The starting design is a 66-residue minibinder set against NADH-quinone oxidoreductase subunit NuoE from the Terrabacteria group, possibly a single domain of it.

Target sequence: MAGIITVDDILTKYKGRPDALIDILHEIQDVQGFLSDTSIIKVAEALDLPASKVYGVATFYSLFTVKPRGRNVIRICESAPCHVLGATAIINALEKELGIKMGETTGDGKFTLEYTSCIGVCGVAPAIMINEVVYGNLTPDKIPHILSEYR

Starting binder: SDEDEEIIKEYIDKGKAMVKNEAFEDFSSAQLYKFFKYNVDKQDWISEKLKKRILKKFKEYLKEIQ

Predicted complex (target, then binder):
């Protein structure tokens, strides 16, 4: 309990700063790992904004997430070239192996699946990035082994 | 390279979409640039040289539409 930074603490820090929405959301995510519905509502009330506007800002880029994120984040490029080169089969294999859908986190908190903007690896598609490590030239049968390397 | 140009286009297109998005209608150019920069800087897989190119191009775009 002592030393826990709350949403209320962050909002107090930015009191009187109506242009601080992005800074507030960034600090909340840094402390809590994601932007919960409760946090978004508190931010909206503090800044006198519609919650839908705060949510729209919070979800525009992949910078923020509104769901808990796992210890390991698996990113798949959503660009059309990557999908043409077989990303769908890799997505299916990931969802099957992990038992979740794109945008979700495994129940044990180990993995999150998410789309991302282009990651610059179309030359080795189909590819994924886990945290900062790129795995290219993938086939569905490689997925279980790759995932077994993570805690 | 061709991969670099695809990355630049993807990020710039998304930045242009942000400028047009209703959620950001009250944002200043400085706030728009700051949020765009937060997103680009977070991408550890993008080289610092390429990040600078992306950021410069978006800043030029923001000046053009002022």
């Amino acid at each position: 309990m002592a030393g826990i930074i709350t949403v209320d603490d962050i909002l107090t820090k930015y009191k009187g700063r109506p242009d601080a929405l992005i800074d507030i959301l960034h600090e909340i995510q840094d402390v809590q790992g994601f932007l919960s519905d409760t946090s978004i509502i508190k931010v909206a009330e503090a800044l006198d904004l519609p919650a839908s506007k705060v949510y729209g800002v919070a979800t525009f880029y992949s910078l923020f997430t509104v769901k808990p994120r796992g210890r390991n984040v698996i990113r798949i490029c959503e660009s059309a070239p990557c999908h043409v080169l077989g990303a769908t089969a890799i997505i299916n294999a990931l969802e099957k192996e992990l038992g979740i859908k794109m945008g979700e986190t495994t129940g044990d908190g180990k993995f999150t699946l998410e789309y991302t903007s282009c990651i610059g690896v179309c030359g080795v598609a189909p590819a994924i990035m886990i945290n900062e490590v790129v795995y290219g030239n993938l086939t569905p049968d490689k997925i279980p082994h790759i995932l077994s390397e993570y805690r | 390279s061709d991969e670099d140009e695809e990355i630049i286009k993807e990020y710039i297109d998304k930045g242009k979409a942000m400028v047009k998005n209703e959620a950001f209608e009250d944002f200043s150019s400085a706030q728009l640039y700051k949020f765009f920069k937060y997103n680009v800087d977070k991408q550890d897989w993008i080289s610092e040289k390429l990040k600078k190119r992306i950021l410069k191009k978006f800043k030029e775009y923001l000046k053009e539409i002022q």

The binder's first helix lies against target Phe60 and Tyr61, the following loop covers target Gly56 and Val57, and the second helix sets binder Phe35 into a hydrophobic patch. All structures and effects here come from computational prediction, not measurement. Below, changed residues are always the binder's, and the residues they touch are the target's.

Problem: Alanine 23 rests on Gly56, and phenylalanine 36 grazes Tyr61. What follows from changing alanine 23 to lysine and phenylalanine 36 to aspartate?

Solution: The modelled interface deteriorates sharply, and the candidate has no reliable placement. New charges may suit this nonpolar surface poorly, but neither change can be singled out.

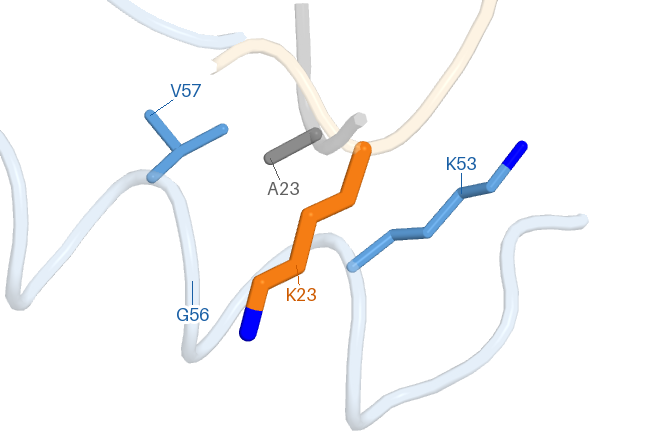
Alanine 23 to lysine, old side chain gray and new orange, with target Lys53, Gly56 and Val57 in blue. Dashes in these pictures mark polar contacts in a single prediction; the text counts only contacts that most of the models share.

Problem: Isoleucine 8 has no lasting target contact, while asparagine 39, in the second helix, touches Tyr61. How does changing isoleucine 8 to alanine and asparagine 39 to leucine fare?

Solution: The pair is expected to reduce affinity greatly. No dependable pose emerges to explain why.

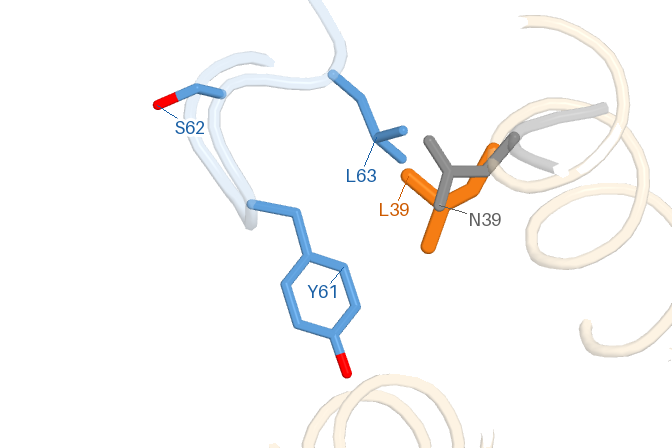
Asparagine 39 to leucine, with target Tyr61, Ser62 and Leu63.

Problem: Phenylalanine 35 nestles among Ile22, Val57, Tyr61, Leu63 and Phe64. What comes of changing phenylalanine 35 to asparagine and, over Gly56, alanine 23 to methionine?

Solution: Binding is predicted to weaken, and placement becomes uncertain. Losing the ring plausibly leaves the hydrophobic patch unfilled, though methionine may contribute.

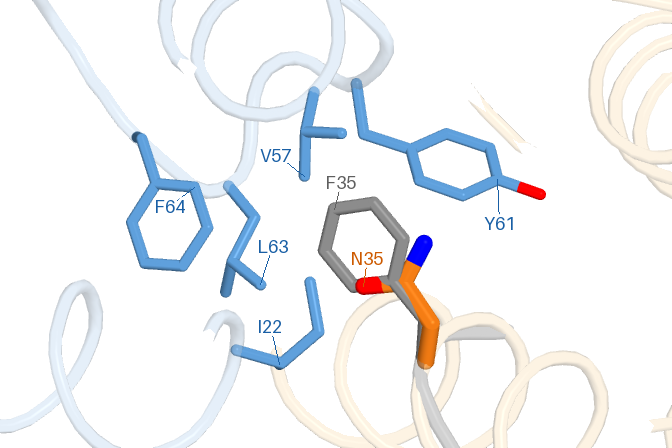
Phenylalanine 35 to asparagine, overlaid on the earlier pose, with target Ile22, Val57, Tyr61, Leu63 and Phe64.

Problem: Lysine 42, in the second helix, leans on Leu63. What does changing lysine 42 to tyrosine do?

Solution: The modelled interface improves, making this the best design so far. Tyrosine keeps the Leu63 contact and hydrogen-bonds to Arg75, so a ring with a polar tip seems to suit both neighbors.

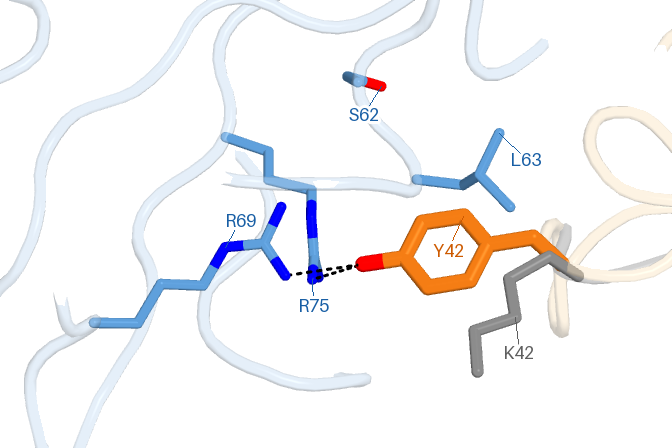
Lysine 42 to tyrosine, with target Leu63, Arg69 and Arg75.

Problem: In the first helix, glutamate 10 touches Ser79, and lysine 14 lies on Phe60 and Tyr61. What about glutamate 10 to isoleucine with lysine 14 to leucine?

Solution: Predicted binding weakens greatly. Leucine retains both aromatic contacts, while isoleucine only brushes Cys118. This helix face may need some polarity.

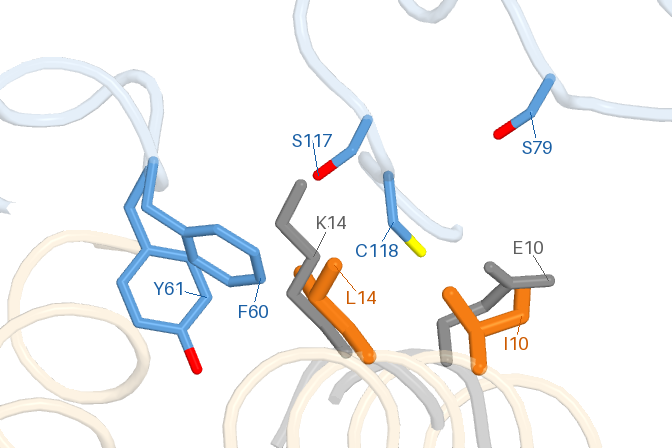
Lysine 14 to leucine and glutamate 10 to isoleucine, with target Phe60, Tyr61, Ser79 and Cys118.

Problem: Asparagine 39 now touches Tyr61 and Leu63, and isoleucine 8 still lacks a partner. What happens on changing isoleucine 8 to alanine and asparagine 39 to alanine?

Solution: A large reduction in affinity is expected. The binder shifts, bringing its positions 11, 14, 18 and 39 against Phe64, which suggests that one or both original residues help position it.

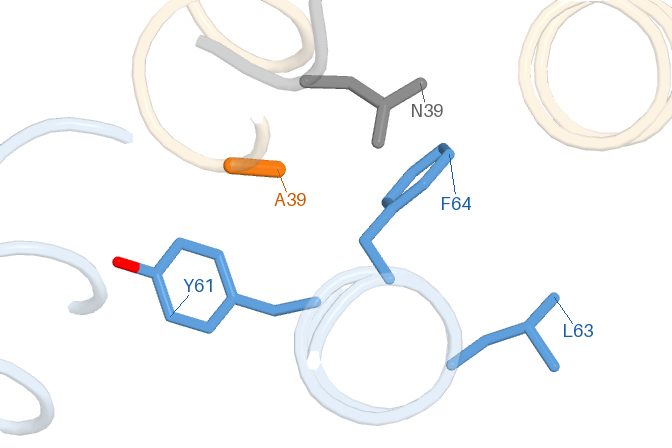
Asparagine 39 to alanine, with target Tyr61, Leu63 and Phe64.

Problem: At the same Tyr61 and Leu63 contact, how does asparagine 39 to tryptophan fare alone?

Solution: The modelled interface deteriorates. Tryptophan keeps only Tyr61, and binder Lys14 trades its aromatic packing for a backbone hydrogen bond with Tyr61. The bulky ring may disturb its neighbors.

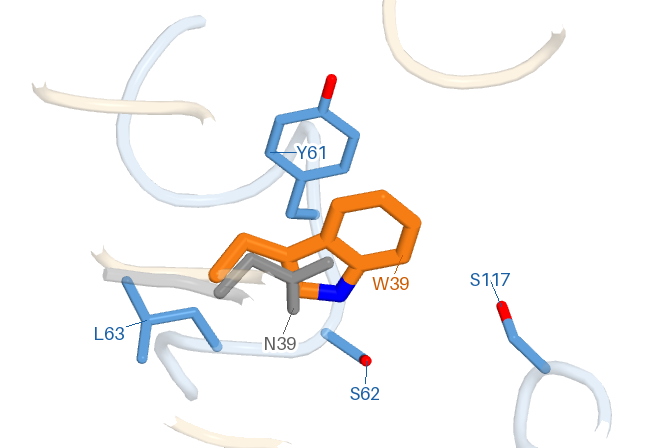
Asparagine 39 to tryptophan, with target Tyr61, Leu63 and Ser117.

Problem: Glutamate 10 sits against Ser79. What is the effect of changing glutamate 10 to serine?

Solution: This is expected to enhance affinity and is carried forward. Serine hydrogen-bonds to Ser79 and touches Cys118, while binder Lys14 gains a salt bridge to Glu78 and binder Asn39 a hydrogen bond to Ser117. A small polar residue probably lets the helix settle better.

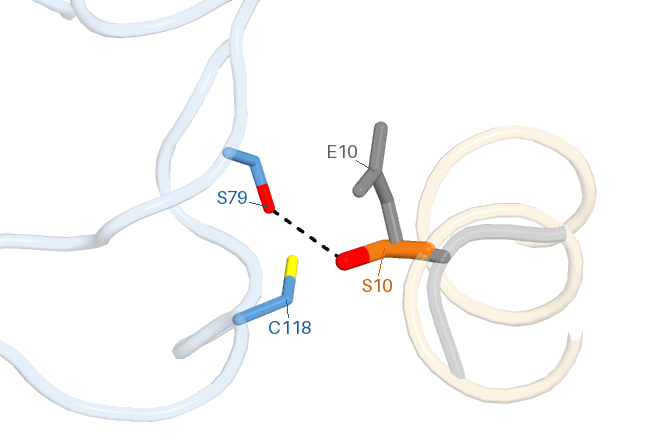
Glutamate 10 to serine, with target Ser79 and Cys118.

Problem: Isoleucine 7, in the first helix, covers Cys118 and Gly120. Does changing isoleucine 7 to valine matter?

Solution: Predicted binding is about the same, so isoleucine stays. Valine reaches only Cys118, suggesting that the Gly120 contact adds little.

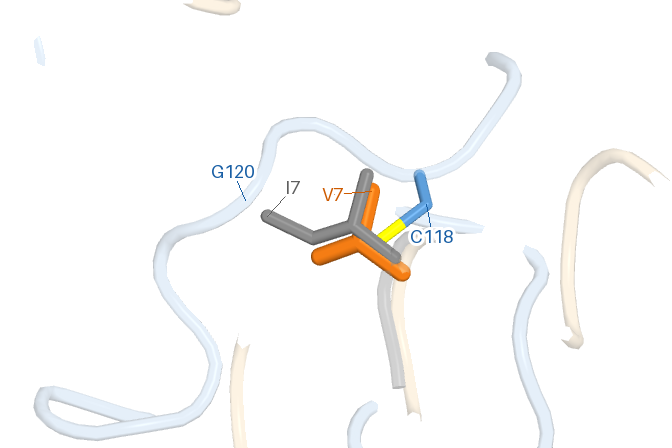
Isoleucine 7 to valine, with target Cys118 and Gly120.

Problem: Tyrosine 11 touches Ser117 and Cys118, hydrogen-bonding to the latter's backbone, and phenylalanine 35 fills the hydrophobic patch. What of tyrosine 11 to arginine with phenylalanine 35 to tryptophan?

Solution: The modelled interface deteriorates severely. Arginine keeps the hydrogen bond but loses packing against Cys118; tryptophan gains Leu21 but leaves Tyr61 and Leu63. Either altered fit could be responsible.

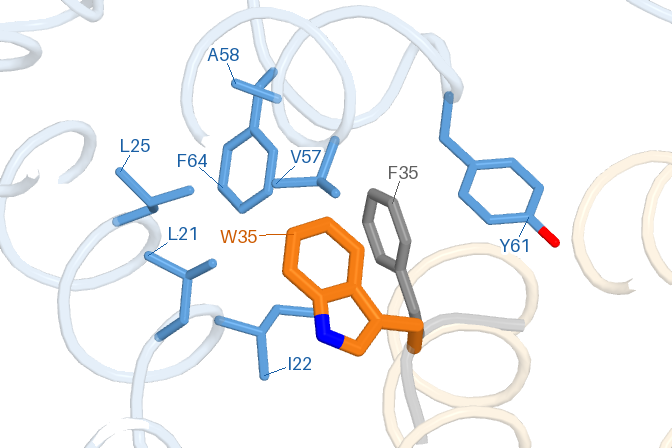
Phenylalanine 35 to tryptophan, with target Leu21, Ile22, Val57, Tyr61 and Phe64.

Problem: Aspartate 44, in a loop, lies near the similarly charged Glu132. What does aspartate 44 to glutamate do?

Solution: Expected affinity hardly moves, and aspartate remains. Glutamate leaves the same charges close together.

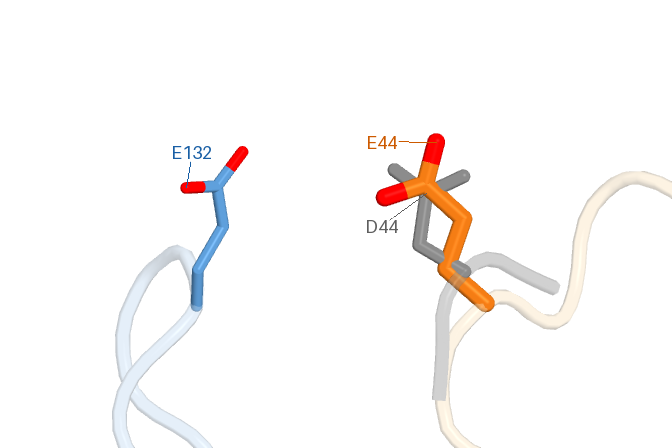
Aspartate 44 to glutamate, with target Glu132.

Problem: Serine 10 hydrogen-bonds to Ser79 and touches Cys118. How does serine 10 to leucine compare?

Solution: It is predicted to weaken binding. Leucine meets Ser79 without a hydrogen bond, and the binder's Glu78 salt bridge, Gly120 contact and bond from position 39 to Ser117 disappear. This again suggests a site for something small and polar.

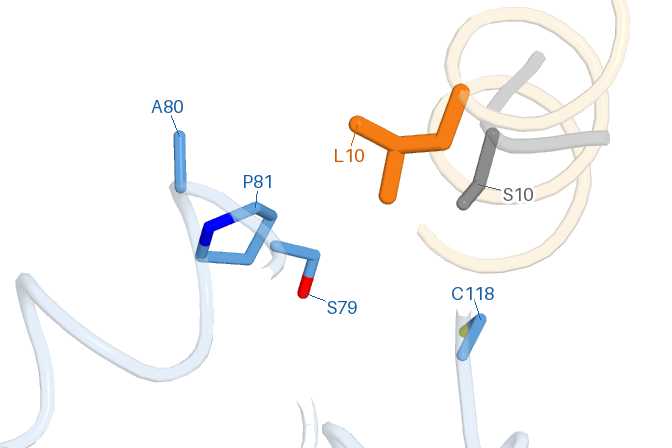
Serine 10 to leucine, with target Ser79, Pro81 and Cys118.

Problem: Lysine 14 lies on Phe60 and Tyr61, bonds to the Phe60 backbone and pairs with Glu78; glutamine 43 skims Thr116 and Ser117. What follows from lysine 14 to glutamate with glutamine 43 to asparagine?

Solution: Binding is predicted to strengthen, and both changes enter the best design so far. Glutamate packs against Ser117 and hydrogen-bonds to it, binder Tyr42 gains a hydrogen bond to Arg69, and the new asparagine stays peripheral. These bonds apparently outweigh the lost lysine contacts.

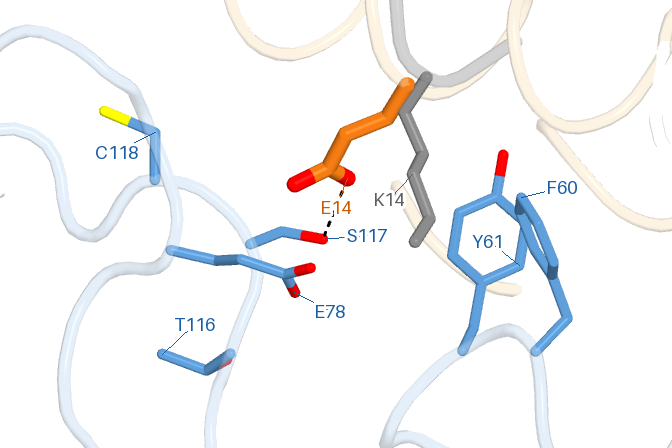
Lysine 14 to glutamate, with target Phe60, Tyr61, Glu78 and Ser117.

Problem: Methionine 18, in the first helix, rests on Phe60 and Tyr61. What results from methionine 18 to tyrosine?

Solution: Reduced affinity is expected. Tyrosine keeps both partners, but despite gains elsewhere, binder Phe27, Lys34 and Phe35 lose packing against Ile22, Asp23 and Leu63, respectively. Flexible methionine may fit more easily than a rigid ring.

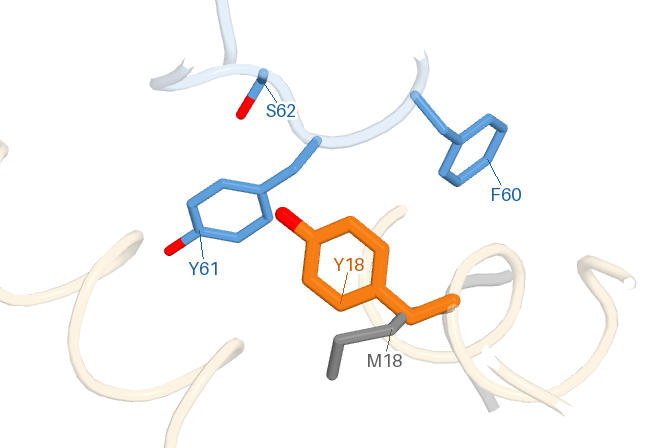
Methionine 18 to tyrosine, with target Phe60, Tyr61 and Ser62.

Problem: In the first helix, glutamate 6 just reaches Cys122, and glycine 15 grazes Tyr61. How do glutamate 6 to leucine and glycine 15 to leucine fare together?

Solution: The modelled interface deteriorates greatly. Leucine 6 settles on Pro81 and Cys122, while leucine 15 adds little contact. Some contacts form elsewhere, but others, including the Arg69 hydrogen bond, vanish. Added bulk at either position may unsettle the fit.

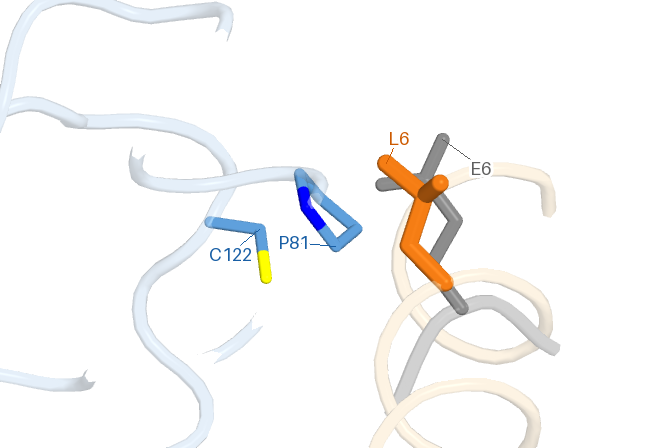
Glutamate 6 to leucine, with target Pro81 and Cys122.

Problem: Asparagine 43, in a loop, lightly touches Thr116 and Ser117. What does reverting asparagine 43 to glutamine do?

Solution: Predicted binding is essentially unchanged, so asparagine stays. Glutamine is equally peripheral, although binder Trp45 loses its bond to the Cys118 backbone. The earlier gain therefore probably comes from glutamate 14.

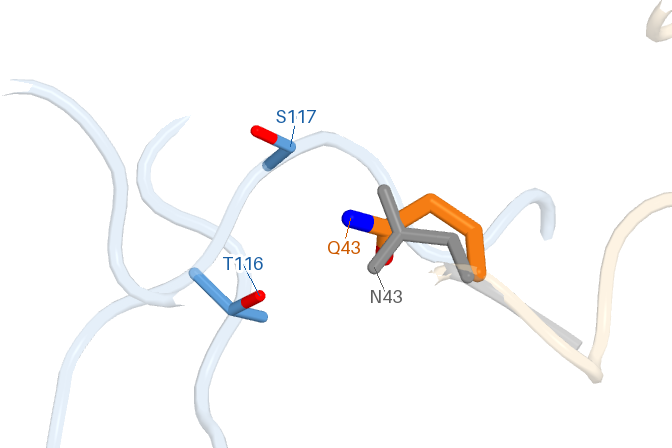
Asparagine 43 to glutamine, with target Thr116 and Ser117.

Problem: Asparagine 39 now touches Tyr61 and hydrogen-bonds to Ser117. What happens with asparagine 39 to serine?

Solution: The change is expected to reduce affinity sharply. Serine keeps Tyr61 but lacks the Ser117 bond, perhaps being too short, and binder Tyr11 and Glu14 lose packing nearby.

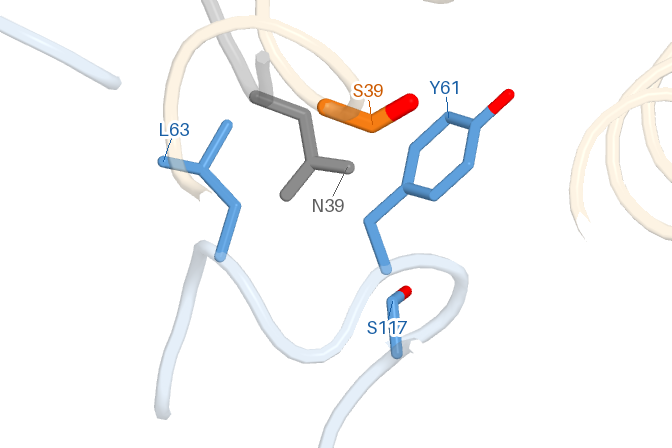
Asparagine 39 to serine, with target Tyr61, Leu63 and Ser117.

Problem: Between those same partners, Tyr61 and Ser117, what about asparagine 39 to phenylalanine?

Solution: Weaker binding is predicted. The ring meets Tyr61 but cannot supply the hydrogen bond to Ser117, a likely cost.

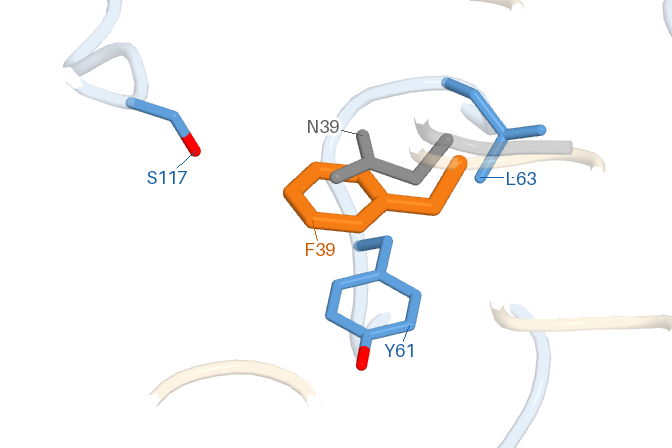
Asparagine 39 to phenylalanine, with target Tyr61, Leu63 and Ser117.

Problem: Again beside Tyr61 and Ser117, how does asparagine 39 to alanine fare alone?

Solution: The modelled interface deteriorates steeply. Alanine touches Tyr61 without bonding to Ser117, and binder Tyr42 loses its Arg69 bond. Since smaller and larger replacements both fall short, asparagine's combination of reach and polarity seems to matter.

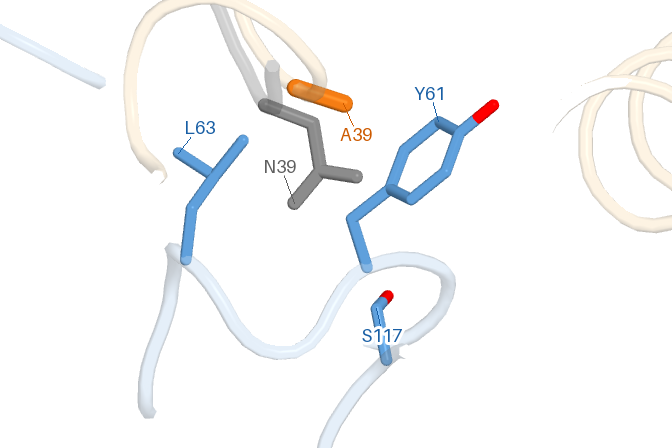
Asparagine 39 to alanine, with target Tyr61, Leu63 and Ser117.

The best design overall carries glutamate 10 to serine, lysine 14 to glutamate, lysine 42 to tyrosine and glutamine 43 to asparagine. Its interface is confidently modelled, and it is predicted to bind far more strongly than the starting design.

Final binder: SDEDEEIIKSYIDEGKAMVKNEAFEDFSSAQLYKFFKYNVDYNDWISEKLKKRILKKFKEYLKEIQ

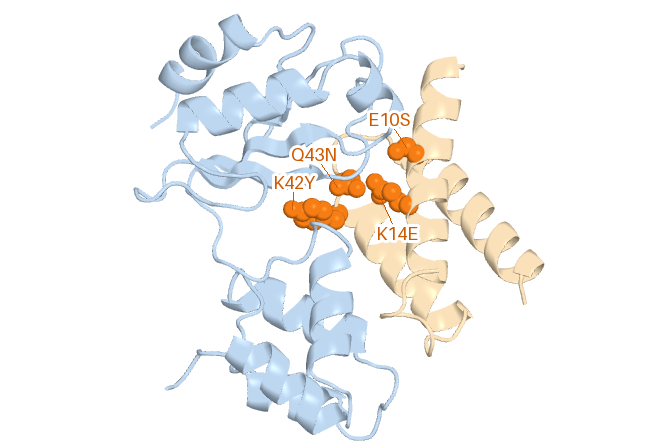
The final complex, with the target pale blue, the binder pale orange and the changed side chains as orange spheres.

The predictions favor a hydrophobic center bordered by well-placed polar groups. Binder Met18, Phe24, Phe27 and Phe35 cover the target surface around Ile22, Val57, Phe60 and Tyr61, while binder Tyr11 and Trp45 hydrogen-bond to the backbone of target Cys118. Binder Asp26 and Lys34 form salt bridges with target Lys53 and Asp23, though no candidate tests them.

On the binder, the preferred side chains are a small polar serine at 10, glutamate at 14 and asparagine at 39 to share target Ser117, flexible methionine at 18, and tyrosine at 42 to reach target Arg69 and Arg75. Conservative changes at 7, 43 and 44 make little difference. The predictions argue against replacing asparagine 39, placing a bulky hydrophobic residue at 10, or putting tyrosine at 18. They also discourage altering phenylalanine 35, though that evidence comes only from paired changes.